# A nanobody against the PH domain of ceramide transfer protein

The target is the pleckstrin homology (PH) domain of human ceramide transfer protein, which carries ceramide from the endoplasmic reticulum to the Golgi. The site spans several β-strands and adjoining loops.

Target sequence: PVERCGVLSKWTNYIHGWQDRWVVLKNNALSYYKSEDETEYGCRGSICLSKAVITPHDFDECRFDISVNDSVWYLRAQDPDHRQQWIDAIEQHKT

Starting nanobody: QVQLQESGGGLVQPGGSLRLSCAASGFTLNDYAMSWVRQAPGEGREWVSGILANSDNTDYADSVKGRFTIARDNVKNTLYLLMDSLKSDDTAVYYCAKNDVNDLDNLGTGYTSWGQGTQVTVSS

On the target, the strands present Lys10, Arg21, Arg44, Tyr32, Ser46 and Trp73, while the loops contribute Tyr41 to Cys43 and Asp70. The nanobody approaches with its CDR2 and CDR3 loops. Numbering is sequential along each chain and follows no antibody scheme.

All structures and changes in binding described here are computed, not measured. Each mutant is made from, and compared with, the best design so far, called the working design.

## L52D

L52D is likely a setback. Leu52 in CDR2 rests against the target's Arg44, and with aspartate there, no reliable binding pose emerges. Although an acid could pair with arginine, this position may need nonpolar contact instead.

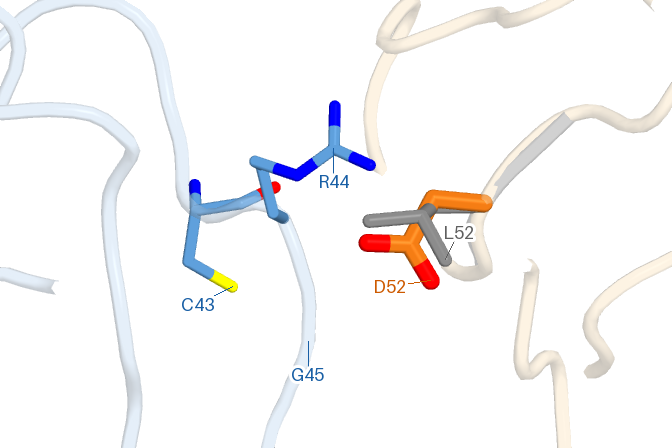
L52D, overlaid on the earlier pose, with the old side chain gray, the new one orange and target Cys43, Arg44 and Gly45 blue. These views use one predicted model apiece and draw its polar contacts as dashes; the text counts only contacts that most of the models share.

## D105S

There is reason to expect that D105S weakens binding. Asp105 in CDR3 forms salt bridges with the target's Lys10, Arg21 and Arg44 and hydrogen-bonds to its Tyr32. The mutant cannot be placed with confidence, plausibly because a short, neutral serine leaves this basic cluster uncompensated.

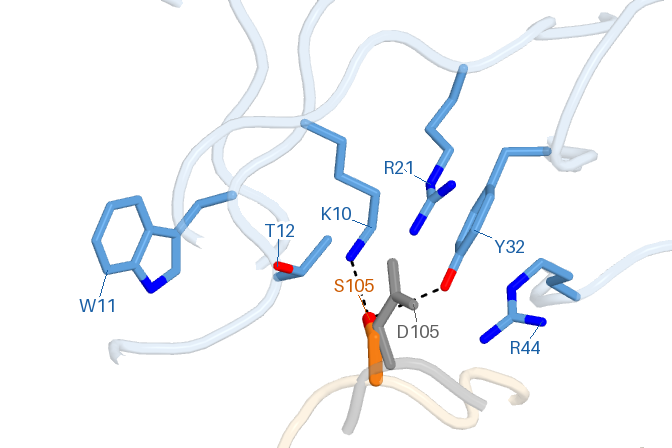
D105S among target Lys10, Arg21, Tyr32 and Arg44.

## L52W and D100N

Together, L52W and D100N yield a binder predicted to grip less firmly than the working design. D100N removes a negative charge near the target's Asp70, while L52W puts a bulky ring beside its Arg44. Crowding may outweigh the electrostatic relief, but the pose is uncertain and neither replacement is isolated.

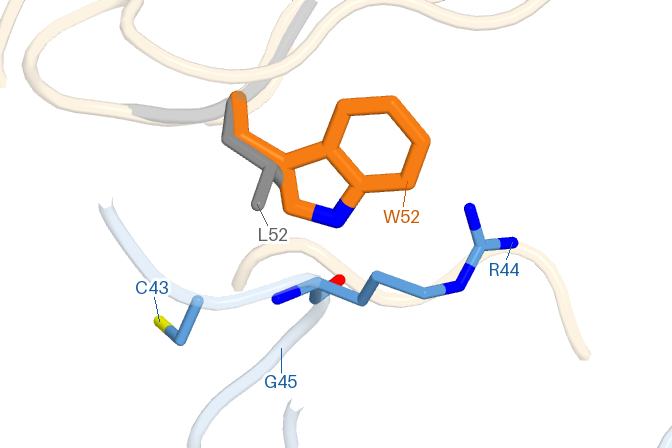
L52W, overlaid on the earlier pose, beside target Cys43, Arg44 and Gly45.

## D100H and D103L

Combining D100H with D103L is likely a step backward. Histidine removes the same repulsion from target Asp70, but leucine cannot keep Asp103's salt bridge to target Lys10 or its hydrogen bonds to Tyr32 and Trp73. No dependable pose results, and either replacement could contribute.

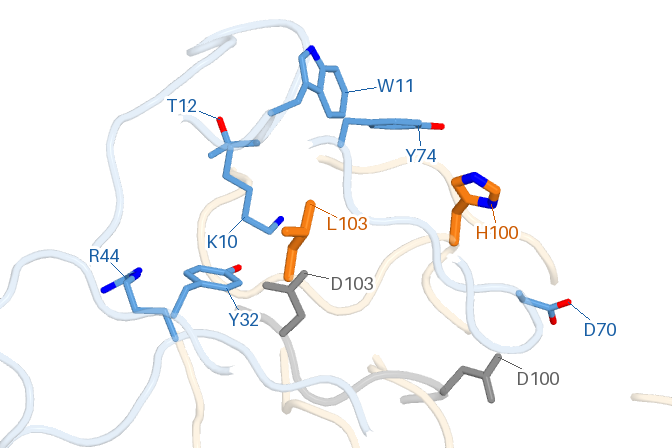
D100H and D103L with target Lys10, Tyr32, Arg44 and Asp70.

## L52I

L52I is expected to strengthen binding. Isoleucine keeps leucine's contact with the target's Arg44 and also reaches its Gly45. Branching nearer the backbone seems to fit the same nonpolar volume more closely to this strand. The mutant becomes the working design.

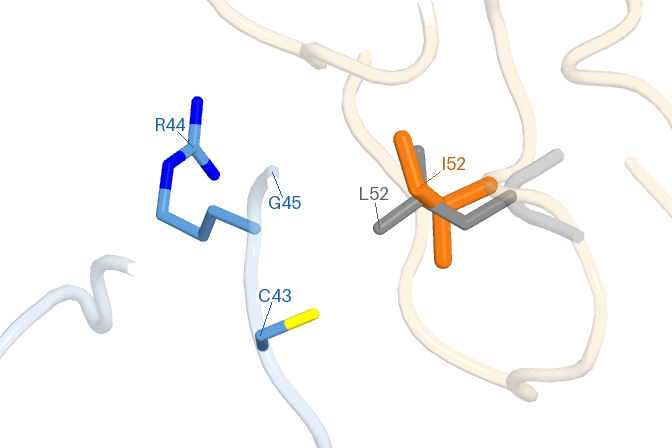
L52I beside target Cys43, Arg44 and Gly45.

## S55R

S55R gives a binder with a much looser predicted grip. Ser55 in CDR2 only grazes the target's loop from Tyr41 to Cys43, yet arginine leaves the complex without a convincing arrangement. There may be too little room for a long, charged side chain.

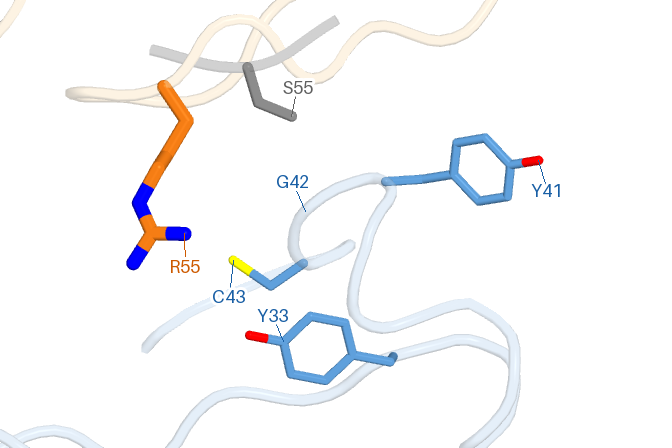
S55R near target Tyr41, Gly42 and Cys43.

## D103L

D103L alone is likely a major setback. The carboxylate that links the target's Lys10, Tyr32 and Trp73 is gone, and the pose becomes uncertain. Aromatic neighbors can look hydrophobic, but here their hydroxyl and ring NH appear to need a hydrogen-bond acceptor.

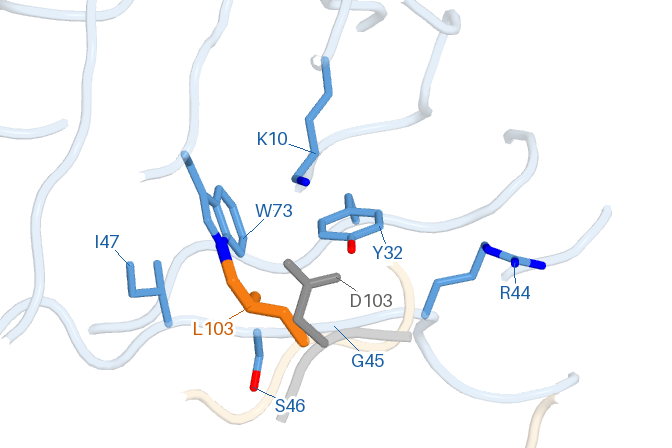
D103L among target Lys10, Tyr32 and Trp73.

## D59Y

There is reason to expect that D59Y makes binding far weaker. Asp59 in CDR2 forms a salt bridge with the target's Arg44, whereas the tyrosine mutant finds no clear placement. Lost charge, added bulk or both could be responsible.

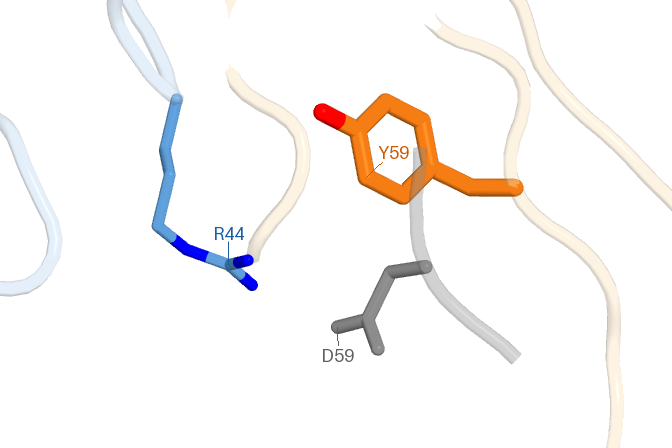
D59Y beside target Arg44.

## L104Y and D105Y

L104Y with D105Y yields a binder modelled to hold far less firmly. Leu104 lies against the target's Arg44, their backbones hydrogen-bonded, and Asp105 engages the basic cluster. The tyrosines give no trustworthy pose, perhaps because the pair adds bulk while removing a charge.

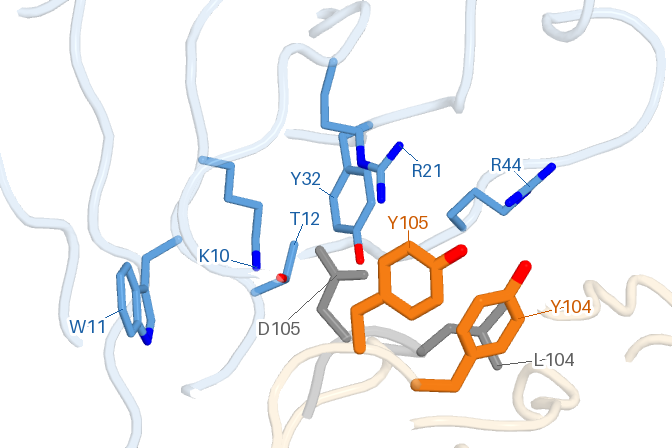
L104Y and D105Y with target Lys10, Arg21, Tyr32 and Arg44.

## L104F

L104F is likely a change for the worse. Phenylalanine retains both the packing and the backbone hydrogen bond with target Arg44, but the nanobody shifts, and its Asn57 loses a hydrogen bond to the backbone of target Gly42. The ring seems to be accommodated at CDR2's expense.

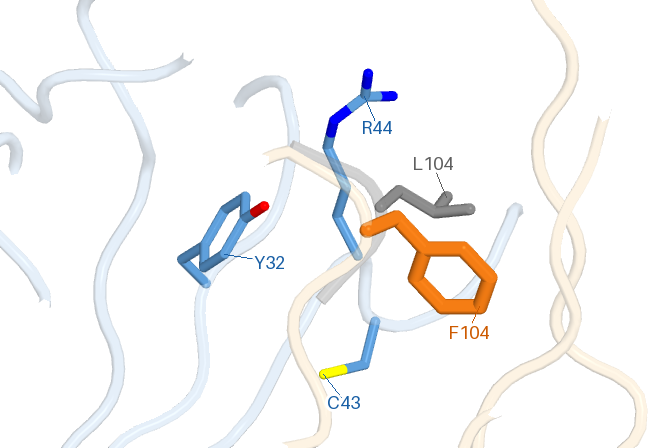
L104F beside target Tyr32, Cys43 and Arg44.

## N106G

N106G is expected to make binding neither stronger nor weaker. Asn106 in CDR3 merely brushes the target's Lys10 and Thr12, while glycine makes a backbone hydrogen bond with Thr12 in a shifted pose. Binder Asp59 gains a salt bridge to target Lys34, but binder Lys65 also nears that positive charge, and binder Asn102 loses a hydrogen bond to target Ser46. The changes appear to cancel, and Asn106 stays.

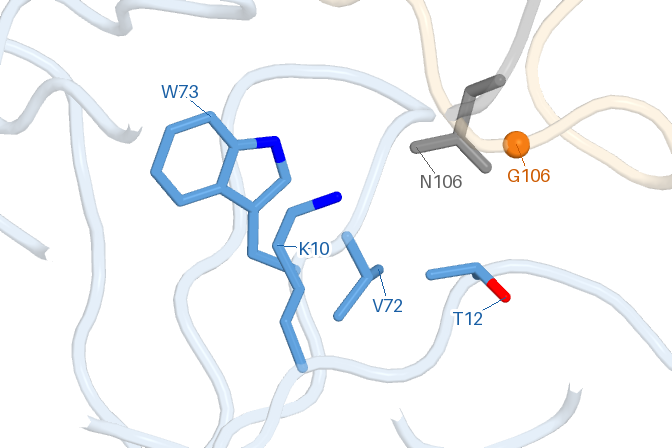
N106G near target Lys10, Thr12 and Trp73.

## D103I

D103I produces a binder predicted to grip much less firmly. Like leucine, isoleucine cannot make aspartate's polar contacts with target Lys10, Tyr32 and Trp73, and the pose is again unresolved. The similar results suggest that the missing carboxylate matters more than the hydrocarbon's shape.

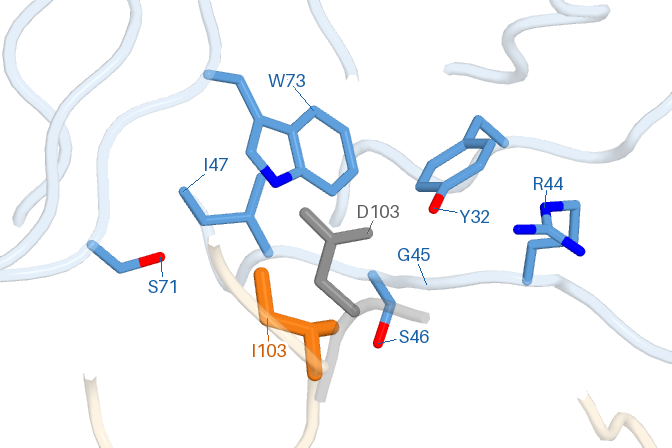
D103I, overlaid on the earlier pose, near target Tyr32, Ser46 and Trp73.

## D59E

D59E is likely a wash. Glutamate preserves the salt bridge to target Arg44, which, set beside D59Y, suggests that charge matters more here than exact reach. The working design keeps Asp59.

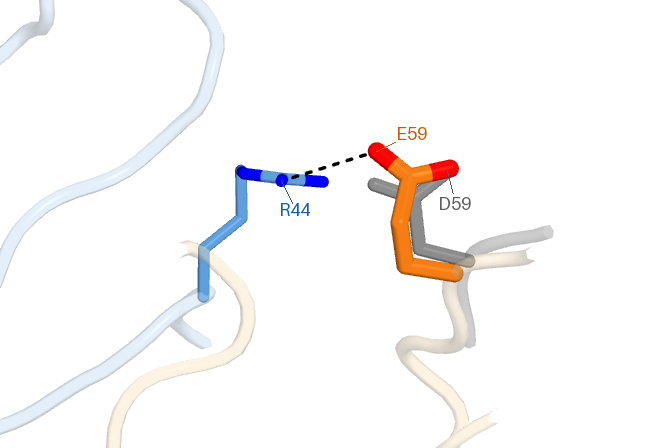
D59E beside target Arg44.

## N102Q

There is reason to expect far weaker binding from N102Q. Asn102 in CDR3 hydrogen-bonds to the target's Ser46 through both backbone and side chain. Glutamine offers the same amide but no well-defined complex, so its extra methylene probably spoils the geometry.

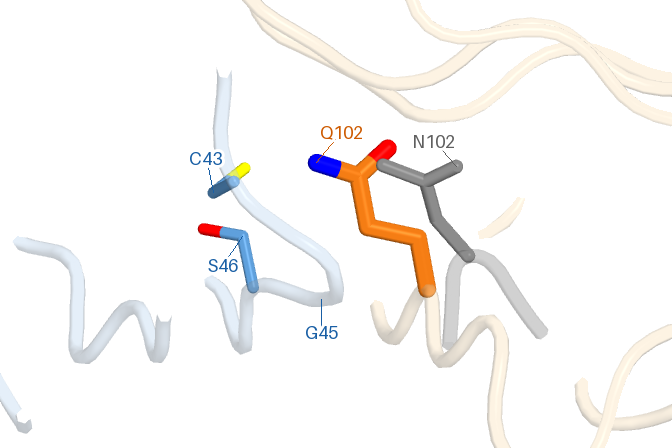
N102Q near target Cys43, Gly45 and Ser46.

## N54R and L104D

N54R with L104D yields a binder predicted to grip more firmly. Asp104 keeps leucine's contacts with target Arg44 and adds a salt bridge to it, plus a backbone hydrogen bond to target Tyr32. Arg54 just skims target Ser46, whereas Asn54 has no steady contact.

Elsewhere, binder Asn57 gains a hydrogen bond to the backbone of target Tyr41, while binder Asp59 and Asp105 give up their salt bridges to Arg44. Asp104 may be a better-placed partner for that arginine, but neither replacement is tested alone. Both enter the working design.

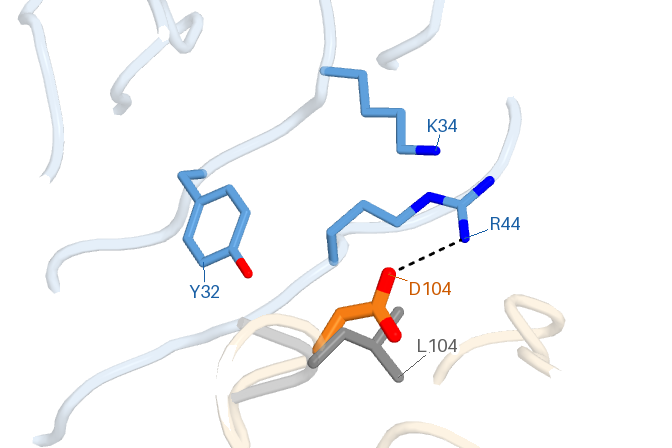
L104D with target Tyr32, Lys34 and Arg44.

## N57F

N57F is likely an improvement. Asn57 in CDR2 touches the target's Arg44 and hydrogen-bonds to its backbone from Tyr41 to Cys43, and phenylalanine keeps only the Arg44 contact. The contacts alone do not explain the gain, although a ring may cover arginine better and costs less to desolvate than an amide. Phe57 is carried forward.

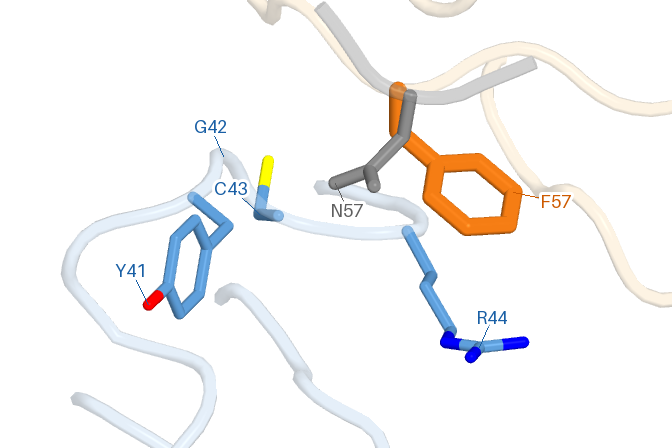
N57F beside target Tyr41, Gly42, Cys43 and Arg44.

## F57M and D104N

F57M with D104N is expected to weaken binding greatly. Both new side chains still lie against target Arg44, but Asn104 lacks the salt bridge to it and the backbone hydrogen bond to target Tyr32. Lost charge is a plausible cause, though the missing ring at position 57 may also matter. Neither replacement is kept.

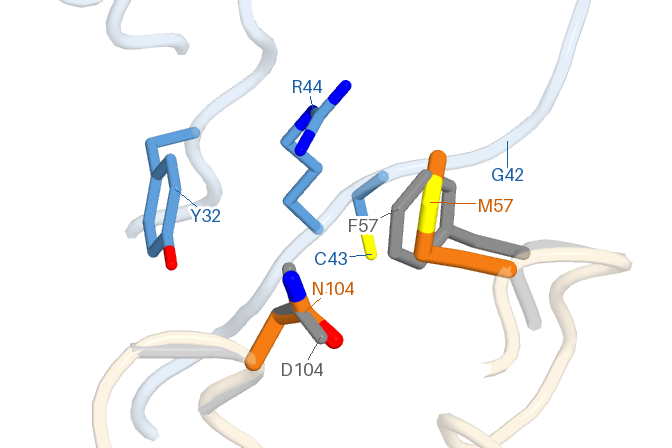
F57M and D104N with target Tyr32, Gly42, Cys43 and Arg44.

## The final design: L52I, N54R, N57F and L104D

The best design overall carries these four replacements. It is predicted to bind far better than the starting nanobody, through a confidently modelled interface.

Final sequence: QVQLQESGGGLVQPGGSLRLSCAASGFTLNDYAMSWVRQAPGEGREWVSGIIARSDFTDYADSVKGRFTIARDNVKNTLYLLMDSLKSDDTAVYYCAKNDVNDDDNLGTGYTSWGQGTQVTVSS

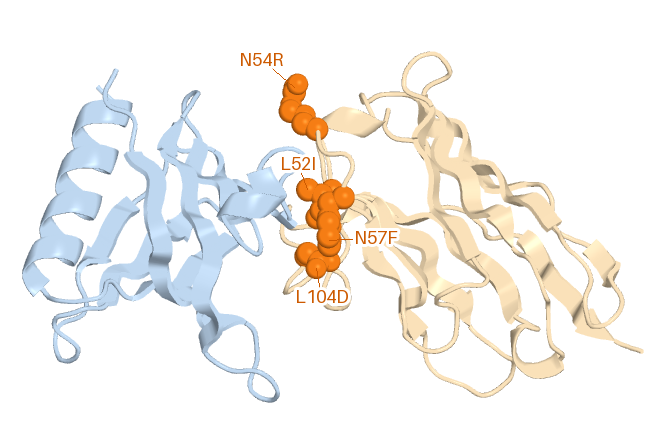
The final complex, with the target pale blue, the nanobody pale orange and the side chains that differ from the start as orange spheres.

## What the target wants from a binder

The predictions favor an acidic CDR3 facing the target's basic strands. Binder Asp103 engages target Lys10, Tyr32 and Trp73, Asp104 pairs with target Arg44, and Asp105 bridges target Lys10 and Arg21. Just before this run, the short amide of Asn102 suits target Ser46.

In CDR2, they favor nonpolar packing around target Arg44, with isoleucine at 52 and phenylalanine at 57. A small serine at 55 fits the target's loop and, in the final model, hydrogen-bonds to the backbone of Cys43. Either acid serves at binder position 59 while it pairs with Arg44, although the final design lacks that bridge.

The replacements to avoid, on these predictions, are those that neutralize the aspartates at 103 to 105, lengthen the amide at 102, put an acid at 52, or introduce arginine at 55 or an aromatic ring at 59 or 104.